The binder covers a surface made mostly of loops, with a pair of neighboring phenylalanines, scattered charges and a run of glycines. This surface belongs to a ricin B lectin domain-containing protein from Bacteroidota, and the binder is a helical miniprotein of 89 residues. All structures and effects described here come from computation, not experiment.

Target sequence: MKKIFLVLLLITLFNCSNDSEAVSQIINEEKNEIENVEVYLINNLNDSRGFCIDIKGSKQNANVNSGLQGHSCYSYQGQISVDQGFDKSKINENQFYITFFKVCMEAQNIQESSSLLLNQCNQSEKQKFVLKANGNIVVESDPNLCLTVSTNFKEGGGGNPVHLIRDLTLQNCNENNSDFQKWGTRKIN

Starting binder sequence: MSDLRDELDYDALDRFEAADERSEDAGDEPYRSLRRAVRLIRRLAARGGATEAEAQEVRRLLLLAPDDSDEGSPHGQAREAIARVLLSV

Substitutions are always in the binder, and each candidate is built on and compared with the best design so far.

## Candidate 1

Q: Any predicted binding penalty from L to F at position 63 and A to G at position 83? Binder L63, in helix 3, contacts target I55, S66 and F101, while binder A83, in helix 4, meets target F100.

A: Yes, a penalty, and the binder cannot be placed reliably. Phenylalanine may crowd its site, or glycine may loosen the helix.

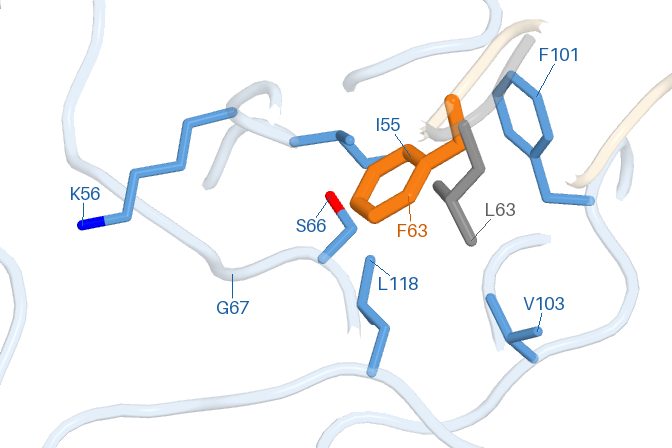
L to F at position 63, with the old side chain gray, the new one orange, and target residues including I55, S66 and F101 blue. Throughout, dashed lines are the polar contacts of just the one model drawn; some don't hold up in repeat predictions, and the text doesn't count them.

## Candidate 2

Q: Is a candidate with D to N at position 68, L to Y at 86 and L to I at 87 predicted to be a poorer binder? The loop aspartate lies against target G156 and G157, and both helix 4 leucines against target F100.

A: Yes, poorer, with an uncertain placement. Reshaping the contact with target F100 may be costly, though the lost charge could also matter.

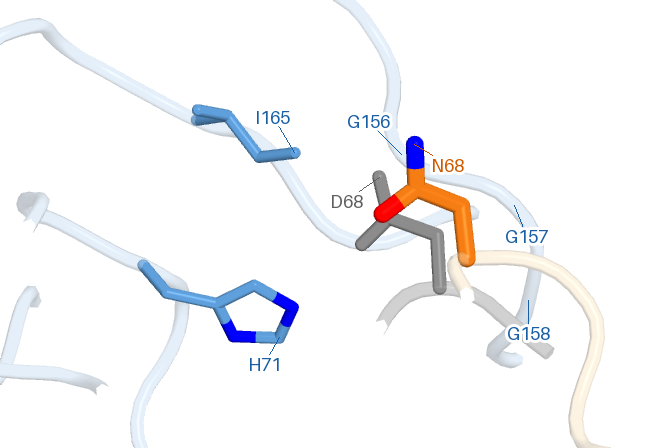
D to N at position 68, near target G156, G157 and I165.

## Candidate 3

Q: Is R to I at position 79 predicted to strengthen or weaken binding? This helix 4 arginine forms a salt bridge with target D83.

A: It is predicted to weaken it, and no clear binding arrangement emerges. Isoleucine cannot pair with a charge, which suggests that the salt bridge matters.

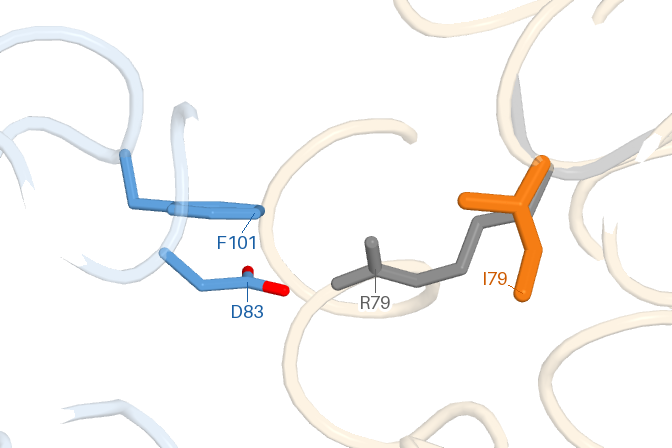
R to I at position 79, near target D83 and F101.

## Candidate 4

Q: Is the modelled interaction reinforced by L to Y at position 63? The leucine nestles among target I55, S66 and F101, and its backbone hydrogen-bonds to that serine.

A: No, it is likely undermined, and the starting design stays. Neither aromatic residue tried here gives a dependable placement, so the site may be too tight for a ring.

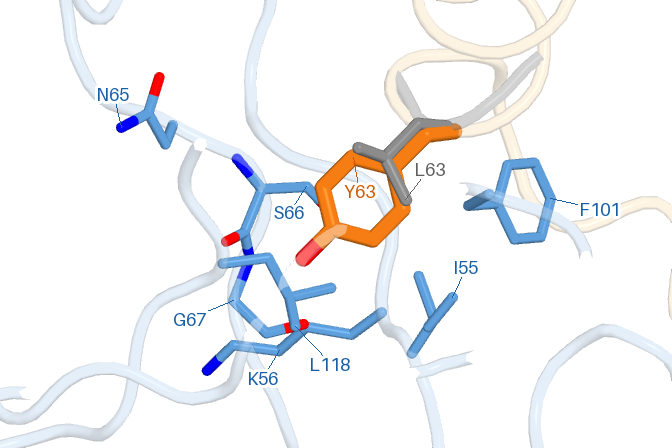
L to Y at position 63, among target I55, S66 and F101.

## Candidate 5

Q: Any predicted binding penalty from R to E at position 32? This helix 2 arginine makes no consistent contact with the target.

A: None; it is a predicted bonus, and this becomes the best design so far. The glutamate has no lasting contact either, but binder L64 now meets target A62, and binder L87 meets target V82. Direct contacts do not explain the gain, which may reflect a longer-range effect of charge.

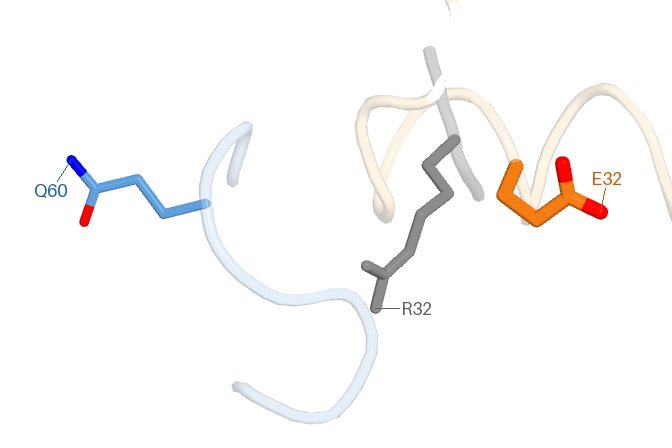
R to E at position 32, with target Q60.

## Candidate 6

Q: Do L to F at position 86 and L to K at position 87 make a poorer predicted binder? Both leucines rest on target F100, and the second also on target V82.

A: Yes, a far poorer one, with no trustworthy placement. Lysine brings charge to a nonpolar patch and phenylalanine adds bulk, and either could be responsible.

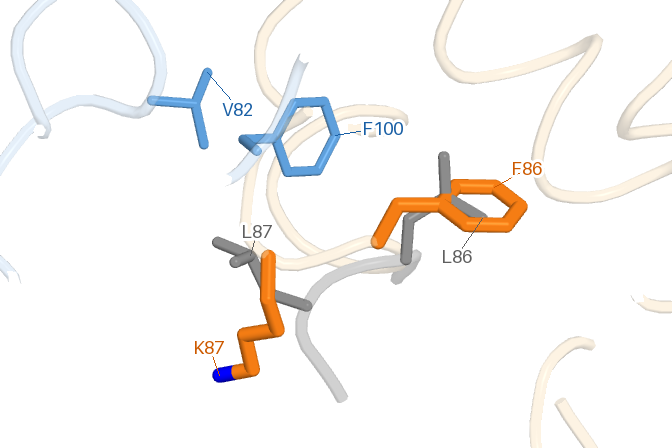
L to K at position 87 and L to F at 86, beside target V82 and F100.

## Candidate 7

Q: Are P to N at position 30 and L to E at position 86 predicted to strengthen or weaken binding? The helix 2 proline grazes target K59 and A62, and the leucine leans on target F100.

A: They are predicted to weaken it greatly, leaving the complex poorly defined. A carboxylate probably suits the aromatic ring badly, although the proline substitution may contribute.

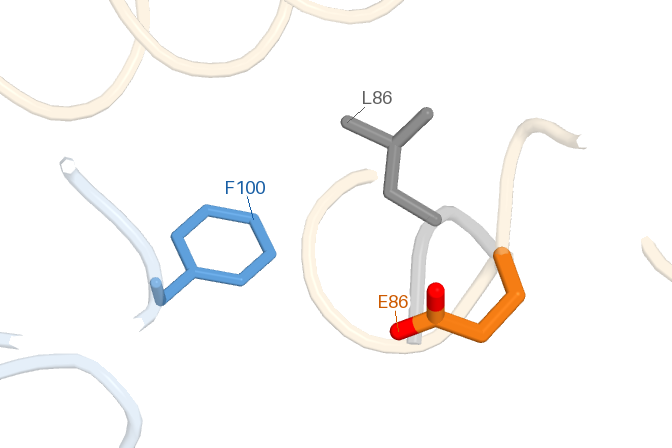
L to E at position 86, beside target F100.

## Candidate 8

Q: Is the modelled interaction reinforced by Q to K at position 56 and L to M at position 64? In helix 3, the glutamine now touches target K102 and the leucine target A62.

A: No, it is likely undermined. Binder K56 finds no steady partner, binder M64 meets target N63 instead, and binder L87 loses target V82. Repulsion between the new lysine and target K102 is one plausible cause.

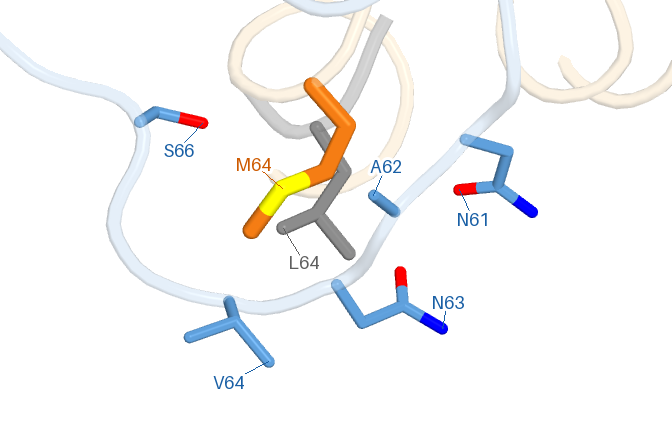
L to M at position 64, near target A62 and N63.

## Candidate 9

Q: Any predicted binding penalty from P to D at position 30 and L to V at position 64? The proline brushes target K59 and A62, and the leucine sits against that same alanine.

A: Yes, a penalty. Binder D30 contacts target K59, while binder V64 contacts target N63. Both replacements at position 64 give up target A62, hinting that leucine fits better, though neither is tested alone.

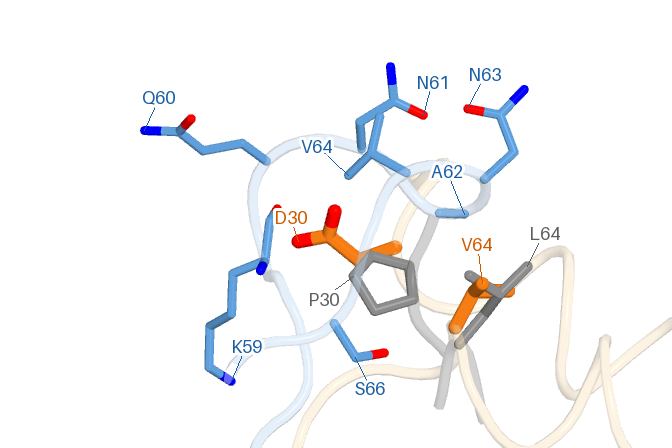
L to V at position 64 and P to D at 30, near target K59, A62 and N63.

## Candidate 10

Q: Does Q to D at position 56 make a poorer predicted binder? The glutamine lies alongside target K102.

A: No, a better one, and it is carried forward. The aspartate keeps the contact and adds a salt bridge, so complementary charge is the likely reason. Binder E52 also pairs with target K102, and binder E71 gains a hydrogen bond to target Y74.

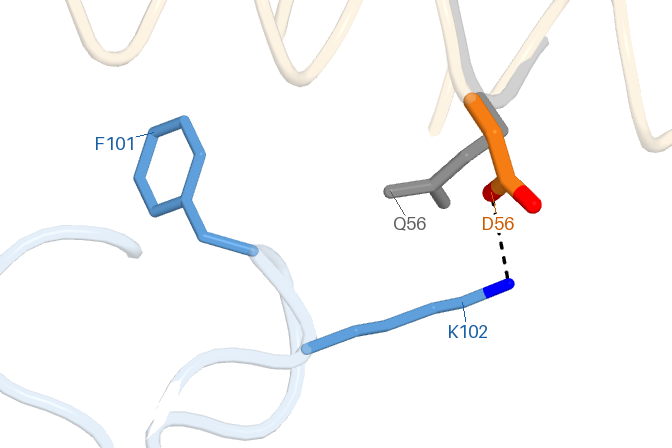
Q to D at position 56, beside target F101 and K102.

## Candidate 11

Q: Are P to L at position 66, D to N at 67 and E to D at 71 predicted to strengthen or weaken binding? In this binder loop, the proline skims target S58, and the aspartate contacts target K56 and G57. The glutamate hydrogen-bonds to target Y74, H163 and the G159 backbone.

A: They are predicted to strengthen it, and all three are carried forward. Binder L66 settles against target G57, while binder N67 and D71 make only glancing contacts. The leucine's packing may outweigh the lost hydrogen bonds, but its share cannot be separated.

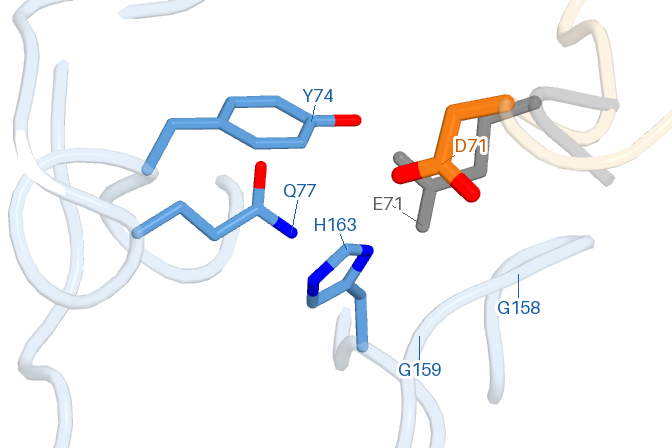
E to D at position 71, near target Y74, G159 and H163.

## Candidate 12

Q: Is the modelled interaction reinforced by R to F at position 59, L to I at 63 and R to N at 79? Binder R59 hydrogen-bonds to the backbone of target F100, the leucine touches target I55, F101 and V103, and binder R79 pairs with target D83.

A: No, it is likely undermined severely, and the binder's position is unresolved. Losing both arginines' polar contacts could explain this, as could a poor fit of isoleucine's differently branched side chain.

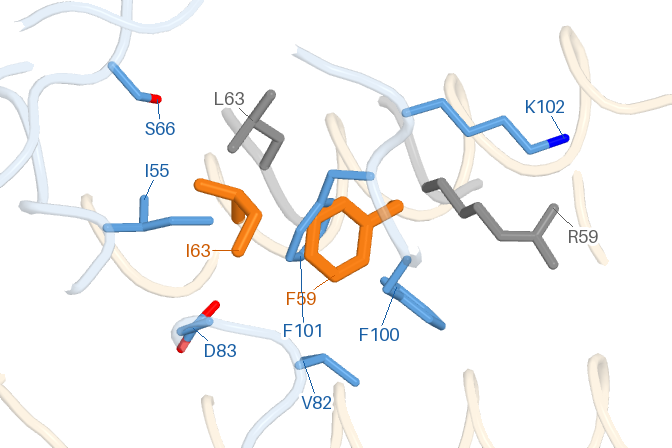
L to I at position 63 and R to F at 59, near target I55, F100 and F101.

## Candidate 13

Q: Any predicted binding penalty from D to S at position 28 and N to D at position 67? Both lie in loops, where binder D28 has no regular partner and binder N67 just reaches target G57 and S58.

A: None; it is a predicted bonus, and both are kept. The restored binder D67 contacts target K59, which the serine touches lightly. Binder E29 gains target A62 and binder D71 gains target G158, although binder D68 nears the like-charged target D54. An acid beside the lysine may help, but neither substitution is isolated.

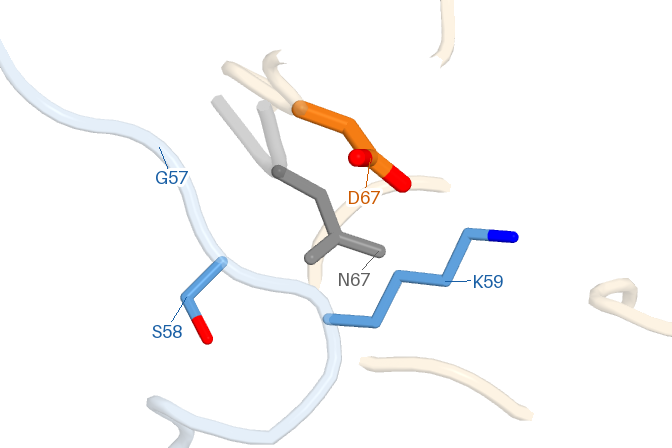
N to D at position 67, near target G57, S58 and K59.

## Candidate 14

Q: Do D to E at position 56, L to Y at 66 and D to L at 71 make a poorer predicted binder? Binder D56 pairs with target K102, the leucine now contacts target I55, G57 and D83, and binder D71 hydrogen-bonds to target Y74 and H163.

A: Yes, far poorer. The binder shifts, and its R59 loses the hydrogen bond to target F100. The glutamate scarcely reaches target K102, the tyrosine grazes target G157, and the new leucine moves to target Q77 and Q79. Disturbing several anchors together probably outweighs the new contacts.

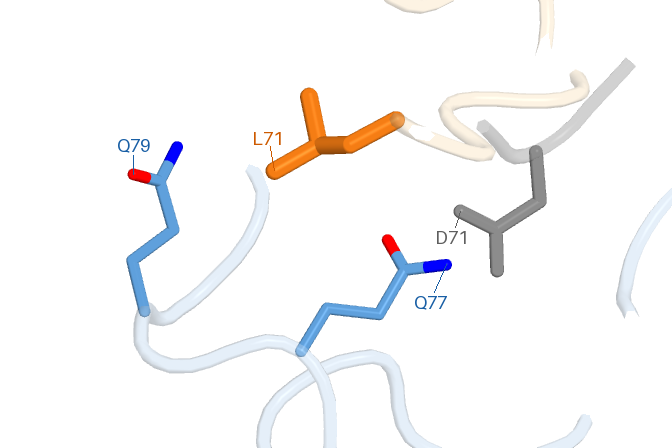
D to L at position 71, with target Q77 and Q79.

## Candidate 15

Q: Is D to E at position 67 predicted to strengthen or weaken binding? The aspartate rests against target K59.

A: It is predicted to weaken it sharply, and no reliable complex emerges. Since the charge is unchanged, the longer side chain probably fits poorly here.

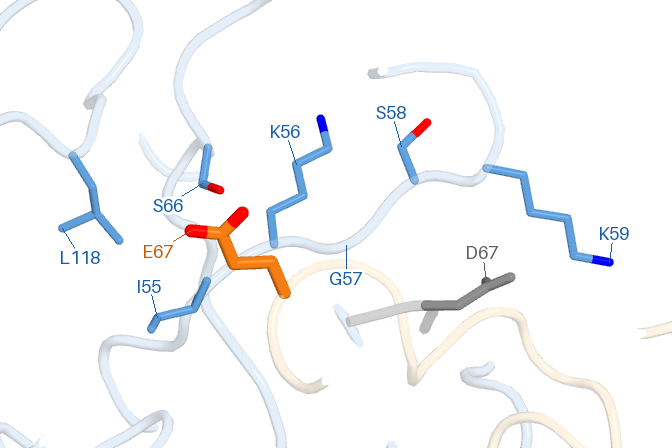
D to E at position 67, near target K56, G57 and K59.

## Candidate 16

Q: Is the modelled interaction reinforced by D to L at position 67 and L to E at position 87? The aspartate touches target K59, and the leucine covers target V82 and F100.

A: No, it is likely undermined badly, with no settled placement. One substitution removes an acid beside a lysine and the other puts an acid on a nonpolar patch, so either may be at fault.

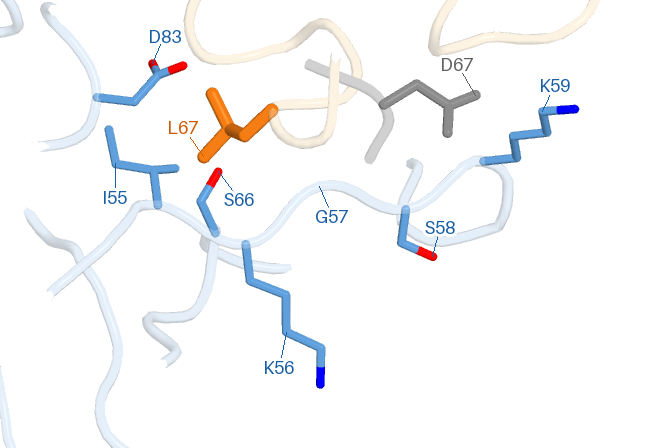
D to L at position 67, near target G57, S58 and K59.

## What the target wants

Candidate 13 is the best overall, and is predicted to bind far better than the start. It carries D to S at position 28, R to E at 32, Q to D at 56, P to L at 66 and E to D at 71.

Final binder sequence: MSDLRDELDYDALDRFEAADERSEDAGSEPYESLRRAVRLIRRLAARGGATEAEADEVRRLLLLALDDSDDGSPHGQAREAIARVLLSV

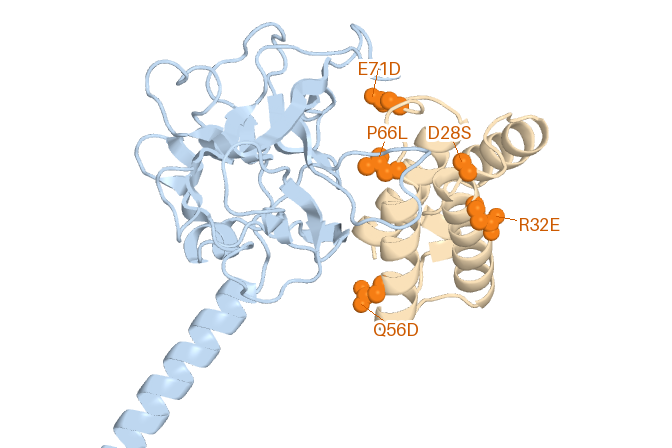
The final complex, with the target pale blue, the binder pale orange and side chains that differ from the start as orange spheres.

The predictions favor a nonpolar core around target I55, V82, F100 and F101, supplied by binder L62, L63, A83, L86 and L87. Around it they favor complementary polar groups: binder E52 and D56 at target K102, binder R79 at target D83, binder D25 and D67 near target K59, and binder R59 at the target F100 backbone. In the binder loop, the preferred design sets L66 against target I55 and G57, while binder D68 and D71 hydrogen-bond to target Q69, Y74, H163 and nearby glycines. Glutamate is favored over arginine at binder position 32, despite lacking a steady contact.

Single substitutions argue against tyrosine at binder position 63, isoleucine at 79 and the longer acid at 67. With less certainty, because the substitutions come in groups, the predictions also disfavor charged or aromatic residues at 86, charge at 87, lysine at 56 and replacing the leucine at 64.